Mutating a minibinder against a bacterial NYN domain protein

The surface covered by this binder lay toward the C-terminal end of its target, a bacterial NYN domain-containing protein. There, a strand offered hydrophobic side chains and backbone hydrogen-bonding groups, beside helices bearing both nonpolar and charged residues. Nothing was measured in a laboratory: all structures and binding outcomes here were computed.

Target sequence: MNDIPQNKKERVAIYIDGSNFYNYLKDKEISFPKGVKFDFSAFVKFLLNERECVSKRYYVGIFRNIDGSRKSEELVRGQQKFLSRIENDGFTIKRGRIMRHTDKDYKEKGTDVKIATDLIIGAVDDLYDTAIIVSSDTDLIPAIKYVKYKKKRLEYVGFSHAPLFGMQKYADFSILLLPKDIENFKEKTLL

Starting binder, 64 residues: MAEKVSLERFIKMFRRIPFLSMFLNDGEAEELYREFVAQGKSTPKEMNDFLNAYALEVAKRLEQ

Computed backbone of the complex, before any changes:
Amino acid sequence: MNDIPQNKKERVAIYIDGSNFYNYLKDKEISFPKGVKFDFSAFVKFLLNERECVSKRYYVGIFRNIDGSRKSEELVRGQQKFLSRIENDGFTIKRGRIMRHTDKDYKEKGTDVKIATDLIIGAVDDLYDTAIIVSSDTDLIPAIKYVKYKKKRLEYVGFSHAPLFGMQKYADFSILLLPKDIENFKEKTLL
Amino acid sequence: MAEKVSLERFIKMFRRIPFLSMFLNDGEAEELYREFVAQGKSTPKEMNDFLNAYALEVAKRLEQ
Repeated sequence: MNDIPQNKKERVAIYIDGSNFYNYLKDKEISFPKGVKFDFSAFVKFLLNERECVSKRYYVGIFRNIDGSRKSEELVRGQQKFLSRIENDGFTIKRGRIMRHTDKDYKEKGTDVKIATDLIIGAVDDLYDTAIIVSSDTDLIPAIKYVKYKKKRLEYVGFSHAPLFGMQKYADFSILLLPKDIENFKEKTLL
Repeated sequence: MAEKVSLERFIKMFRRIPFLSMFLNDGEAEELYREFVAQGKSTPKEMNDFLNAYALEVAKRLEQ
């Protein structure tokens, strides 16, 4: 167990892999009434568990309107609204590289590399005591091993429908979010 | 070296699992600890896996 001295507040850095996170929040299995939004501030507060937040980062591939369709334009606008909102909540947005494609095999590139790089740099530069990775589809085992080699703690937050077993194996602590857990982080409605 | 999980540590971890902490109290956590020990489990990793699995089991039952 990696101990932090009792008279020193644990510093926590949060890394959210947003590649599928946005779509998961809109999943039919999550009971969000239309117009109710996910409360990222409450979510972060819960993950912190009264520890100090030294950074919170959201990693995402940027949608591009590559075919000019109305559907594509709506996707771009929706993402930009979403990213602006979480940026206002104090997140640093980390943008992945967009592959140049003309077919439907369009994939986000570079977000996993950016997460791994930032995790490793943070460990080397002593920017945190604990890193929390929220991910549904990105395995970062080599980076985790290095973070732990530097005597940092690593916590993994995954999703019950798509657990990353390698992350669970090497993390010091893990949570597998249930649909009901996501519902706990609804924004207040009815001002 | 891995240290055997105490009841106190188990309850602290229990409180960090959202579904469990929202729906179960510390007395229920203590009963769950006795089940954990009865299964021969003792390590922090075993505790974390046990609690995640239990949360999933309870959530599935509530959906029925």

Each design made one mutation in the current lead, the best binder so far, beginning with the starting sequence.

The first design changed binder Ile17, a loop residue resting against target Phe173, to Ala. Per the model, this probably lowered affinity. No reliable bound structure emerged, but alanine was presumably too short to cover the aromatic ring.

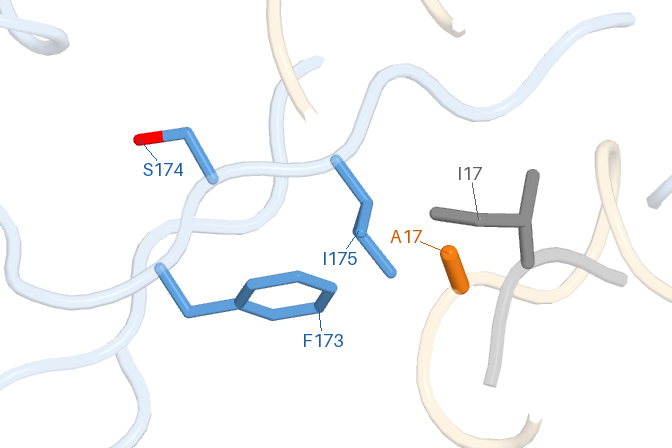
Ile17 to Ala, with the old side chain in gray, the new one in orange, and target Phe173, Ser174 and Ile175 in blue. Here and below, any dashes link polar atoms that lie close in one sampled model; some don't hold up in repeat predictions, and the text doesn't count them.

Binder Asn48 to Tyr replaced a helix 4 residue that touched target Phe173 and hydrogen-bonded to Ser174, including its backbone. It was predicted to be detrimental relative to the current lead. Its placement was uncertain, though a bulky ring would struggle to reproduce those short-range bonds.

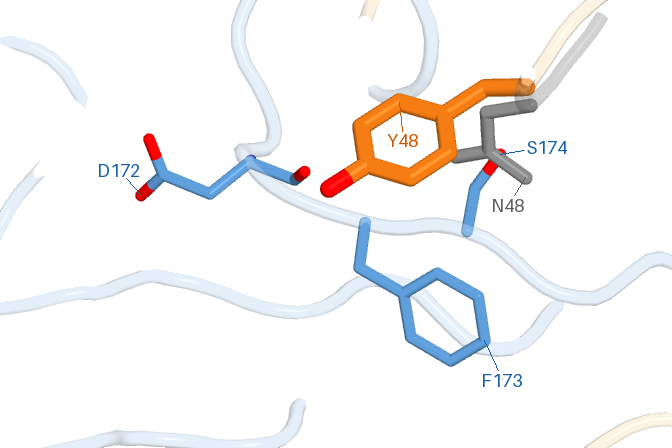
Asn48 to Tyr, overlaid on the earlier pose, with target Asp172, Phe173 and Ser174.

In helix 2, binder Phe19 was changed to His. The phenylalanine lay against target Leu178 and Lys180, and its backbone hydrogen-bonded to Asp181. Introducing histidine kept predicted affinity about the same, and the lead stayed. The new contacts were unresolved, but another flat ring may have filled a similar role.

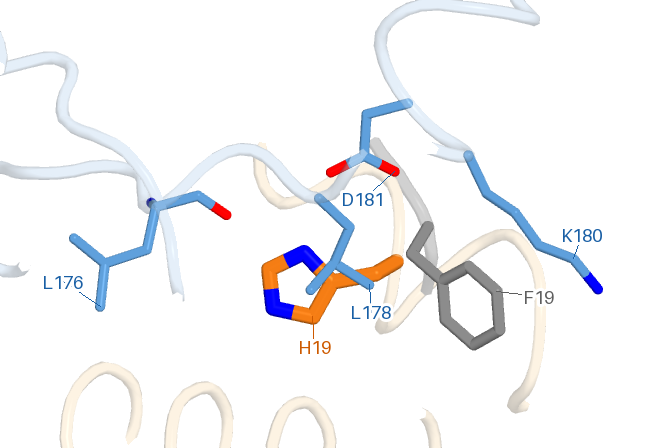
Phe19 to His, with target Leu178, Lys180 and Asp181.

Binder Asn52 to Tyr altered a helix 4 residue that hydrogen-bonded to target Ser174, backbone included, and touched Leu176. Computed affinity decreased against the current lead. The model gave no dependable pose; losing an amide suited to the strand's backbone was a plausible cause.

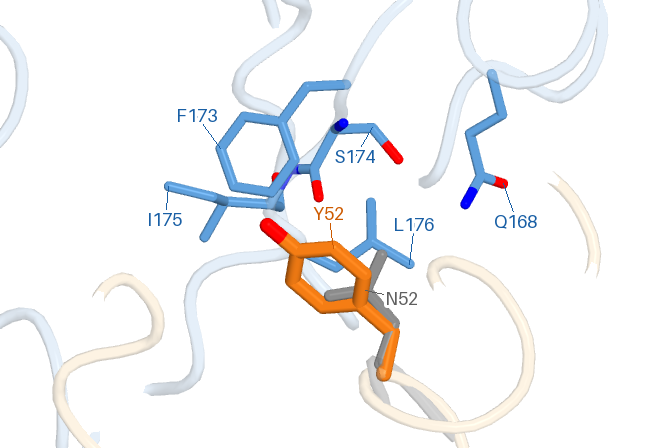
Asn52 to Tyr, overlaid on the earlier pose, with target Ser174, Ile175 and Leu176.

Binder Ala55, which only grazed target Leu178 from helix 4, was changed to Met. Carrying methionine, the binder was expected to attach less firmly. With no trustworthy structure, crowding by the longer side chain was only a guess.

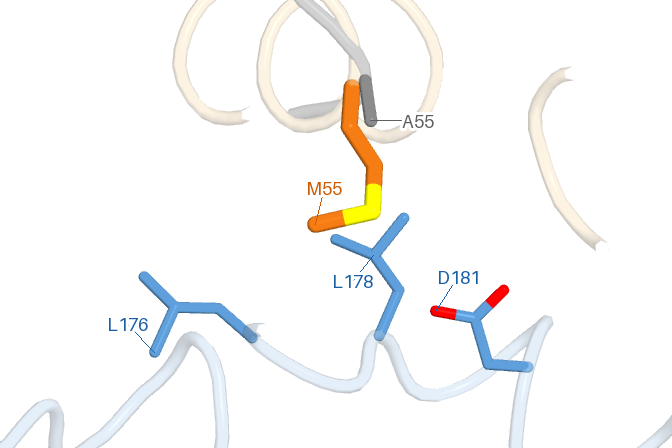
Ala55 to Met, overlaid on the earlier pose, with target Leu176, Leu178 and Asp181.

Binder Phe19 to Glu revisited the ring lying on target Leu178 and Lys180. According to the model, it probably weakened binding. The geometry was unclear, but unlike histidine, glutamate offered no ring and may have brought negative charge too near target Asp181.

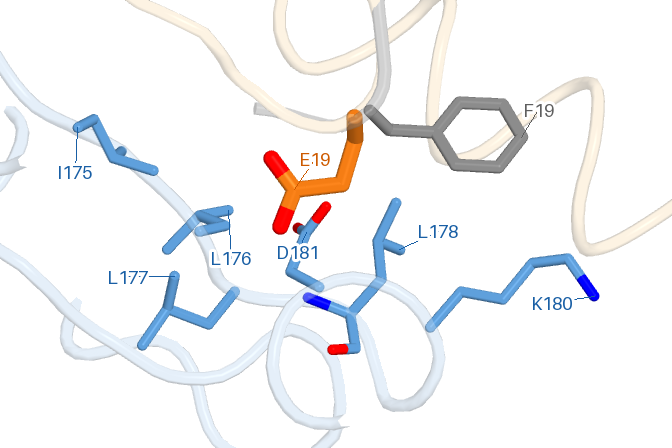
Phe19 to Glu, overlaid on the earlier pose, with target Leu178, Lys180 and Asp181.

Binder Glu63 to Lys reversed a charge in helix 4, at a position without any consistent target contact. It was predicted to be highly beneficial, and this design became the current lead. The lysine made no steady contact either, while binder Lys45 lost its packing against target Lys169. These contacts did not explain the gain, although longer-range electrostatics might have contributed.

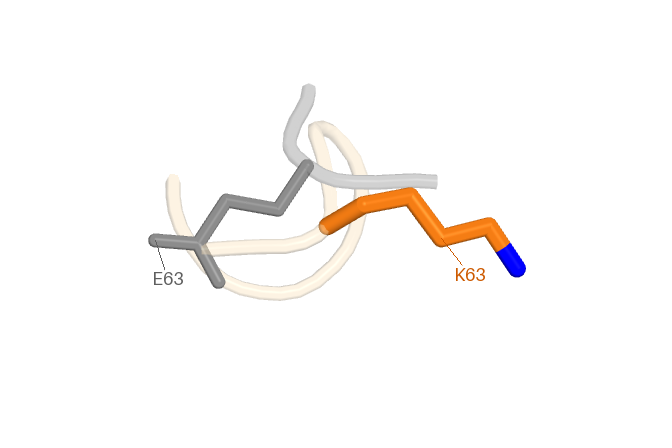
Glu63 to Lys, with no target residue near enough to draw.

With Lys63 carried forward, binder Arg16 in helix 1 was changed to Gln. The arginine formed a salt bridge with target Glu155 and touched Asn49 and Phe173, close to the like-charged Arg51. Introducing glutamine sharply lowered predicted affinity. No clear pose resulted, but losing the salt bridge probably outweighed any relief from repulsion.

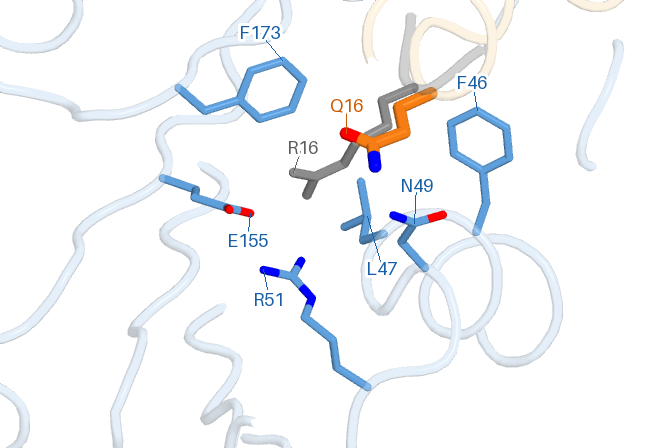
Arg16 to Gln, overlaid on the earlier pose, with target Asn49, Arg51, Glu155 and Phe173.

Binder Arg16 to Phe put a ring in place of the same partner of target Glu155 and Phe173. Modelled affinity fell far below that of the current lead. The contacts could not be assigned, yet both replacements suggested that neither polarity nor bulk could stand in for a long, positive side chain.

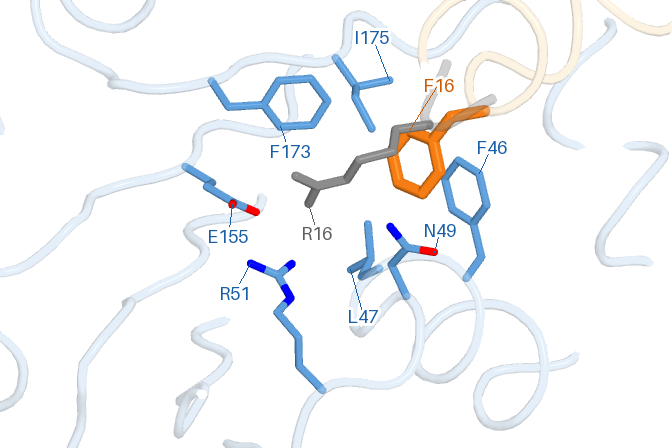
Arg16 to Phe, with target Asn49, Arg51, Glu155 and Phe173.

Binder Asn52, still hydrogen-bonded to the backbone of target Ser174, was next changed to Ile. This binder was expected to attach much less firmly. Its pose was uncertain, but isoleucine's side chain cannot form hydrogen bonds, so the result pointed, as tyrosine had, to a need for the small amide.

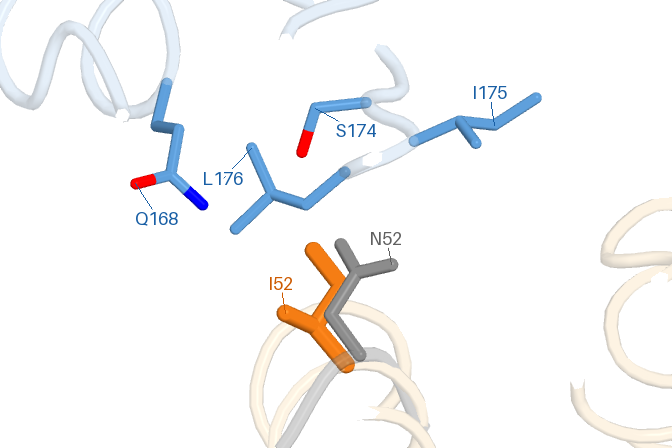
Asn52 to Ile, overlaid on the earlier pose, with target Ser174, Ile175 and Leu176.

Binder Ala59 to Tyr enlarged a helix 4 residue that sat against target Leu178. Per the model, affinity probably changed little, and the mutation was not kept. Tyrosine retained that contact and also reached target Pro179 and Lys180. Extra contact at what was likely an exposed rim apparently added little.

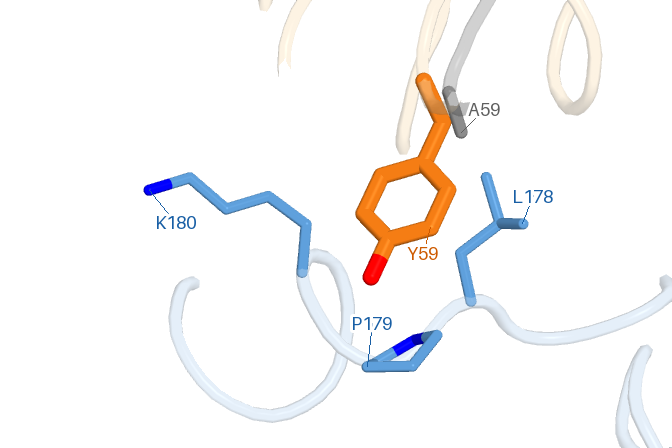
Ala59 to Tyr, with target Leu178, Pro179 and Lys180.

Binder Leu56 to Asn changed a helix 4 residue that only brushed target Leu178 in the current lead. It was predicted to be strongly detrimental to binding. There was no reliable pose, and so light a contact hardly explained the loss. Asparagine, a poor helix former, may have unsettled the binder itself.

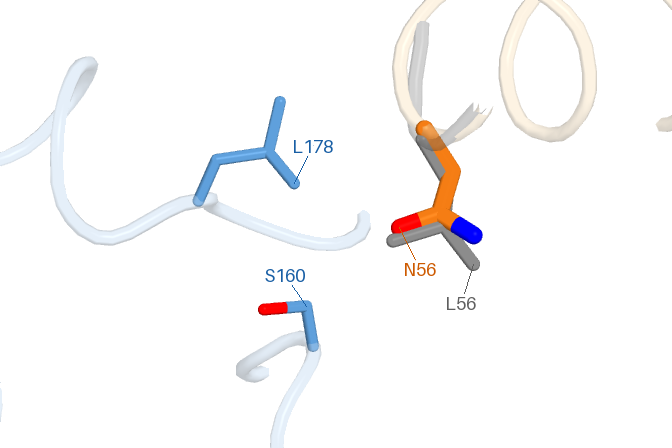
Leu56 to Asn, with target Ser160 and Leu178.

Binder Lys45 in helix 4, by then in only glancing contact with target Gln168 and Lys169, was changed to Tyr. Introducing the ring greatly reduced computed affinity. The complex was poorly defined, and the old contacts offered no clear reason.

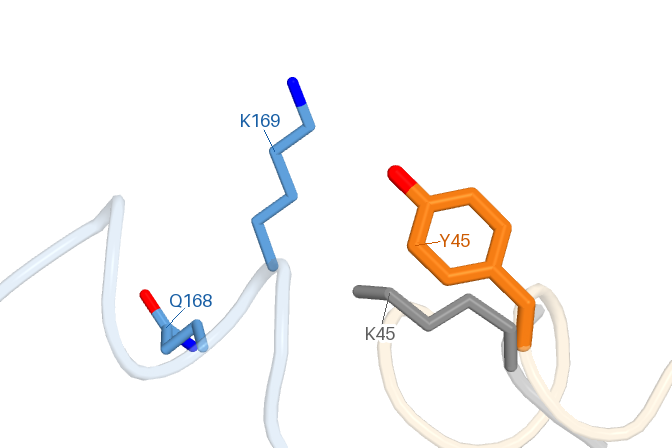
Lys45 to Tyr, overlaid on the earlier pose, with target Gln168 and Lys169.

Binder Pro18 to Ile replaced a helix 2 residue nestled among target Phe46, Ile175 and Asp181. Predicted affinity decreased steeply from the current lead. No convincing pose was found, but hydrophobicity alone seemed insufficient: proline's compact ring may both fit the site and shape the start of the helix.

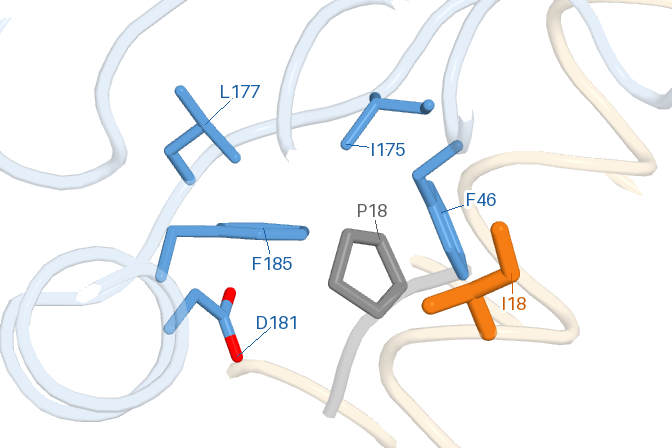
Pro18 to Ile, overlaid on the earlier pose, with target Phe46, Ile175, Asp181 and Phe185.

Binder Phe23, a helix 2 residue leaning on target Lys180, was changed to Glu. Carrying glutamate, the binder was expected to attach more firmly, and it became the current lead. Glu23 still touched Lys180 and added a hydrogen bond to target Asn184. An acid probably suited this polar, positively charged spot better than a nonpolar ring.

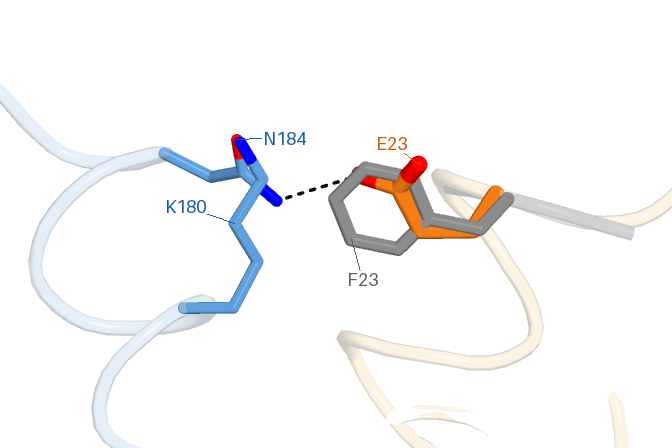
Phe23 to Glu, with target Lys180 and Asn184.

With Glu23 and Lys63 in place, binder Pro18 was changed to Asn. The proline now contacted target Phe185 as well as Phe46, Ile175 and Asp181. Per the model, the mutation probably lowered affinity greatly. The binder shifted, leaving Asn18 scarcely touching Asp181. Binder Arg16 lost its salt bridge to target Glu155, and binder Phe19 left target Leu178 and Lys180. Meanwhile, binder Lys45 hydrogen-bonded to the backbone of target Ala171, and binder Leu56 met target Ser160 and Pro163. These contacts apparently could not compensate, suggesting that proline held its neighbors in register.

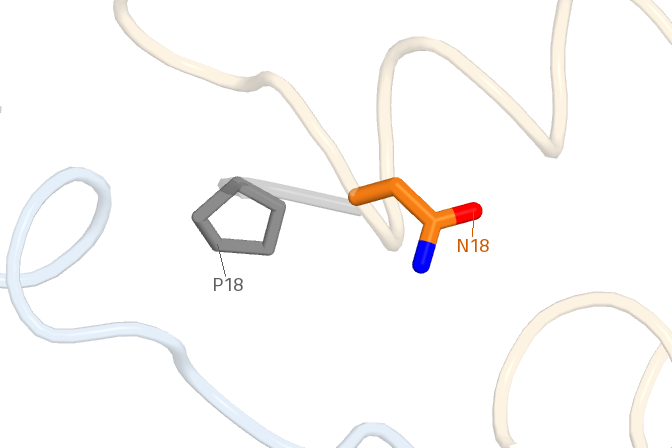
Pro18 to Asn, with the old binder overlaid on the new pose and no target residue near enough to draw.

The best design overall combined Glu63 to Lys with Phe23 to Glu, and was predicted to bind far better than the start.

Final binder: MAEKVSLERFIKMFRRIPFLSMELNDGEAEELYREFVAQGKSTPKEMNDFLNAYALEVAKRLKQ

Its interface was modelled with confidence. Here binder Lys63 formed a salt bridge with target Glu29. That offered a possible reason for its benefit, though a tentative one, since the bridge was not seen when the lysine was introduced.

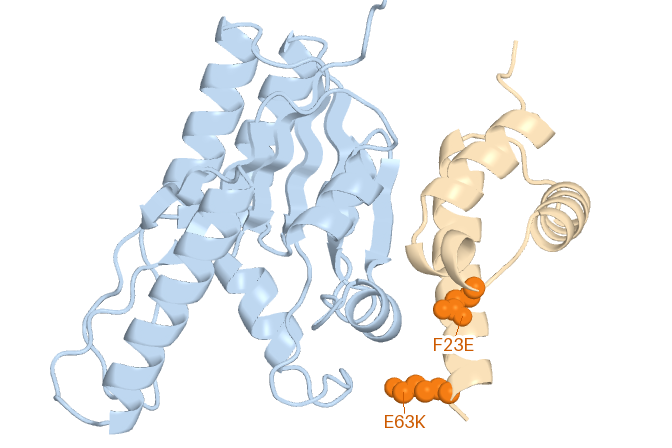
The final complex, with the target in pale blue, the binder in pale orange, and binder Glu23 and Lys63 as orange spheres.

Taken together, the predictions favored a binder that covered two hydrophobic patches. Target Phe173 was covered by binder Met13, Arg16, Ile17 and Asn48, and the patch around target Phe46 and Phe185 by binder Pro18 and Met22. On the binder, they favored proline at 18, a sizeable nonpolar residue at 17, a ring at 19, arginine at 16 to pair with target Glu155, and asparagines at 48 and 52 to bond with the backbone of target Ser174. Toward the edges, they preferred complementary charge: an acid at binder position 23 beside target Lys180, and a base at 63 near target Glu29.

The predictions argued against an acid at binder position 19, tyrosine at 45, 48 or 52, methionine at 55 and asparagine at 56. Tyrosine at 59 was tolerated without benefit, so matching the target's local chemistry appeared to matter more than adding bulk.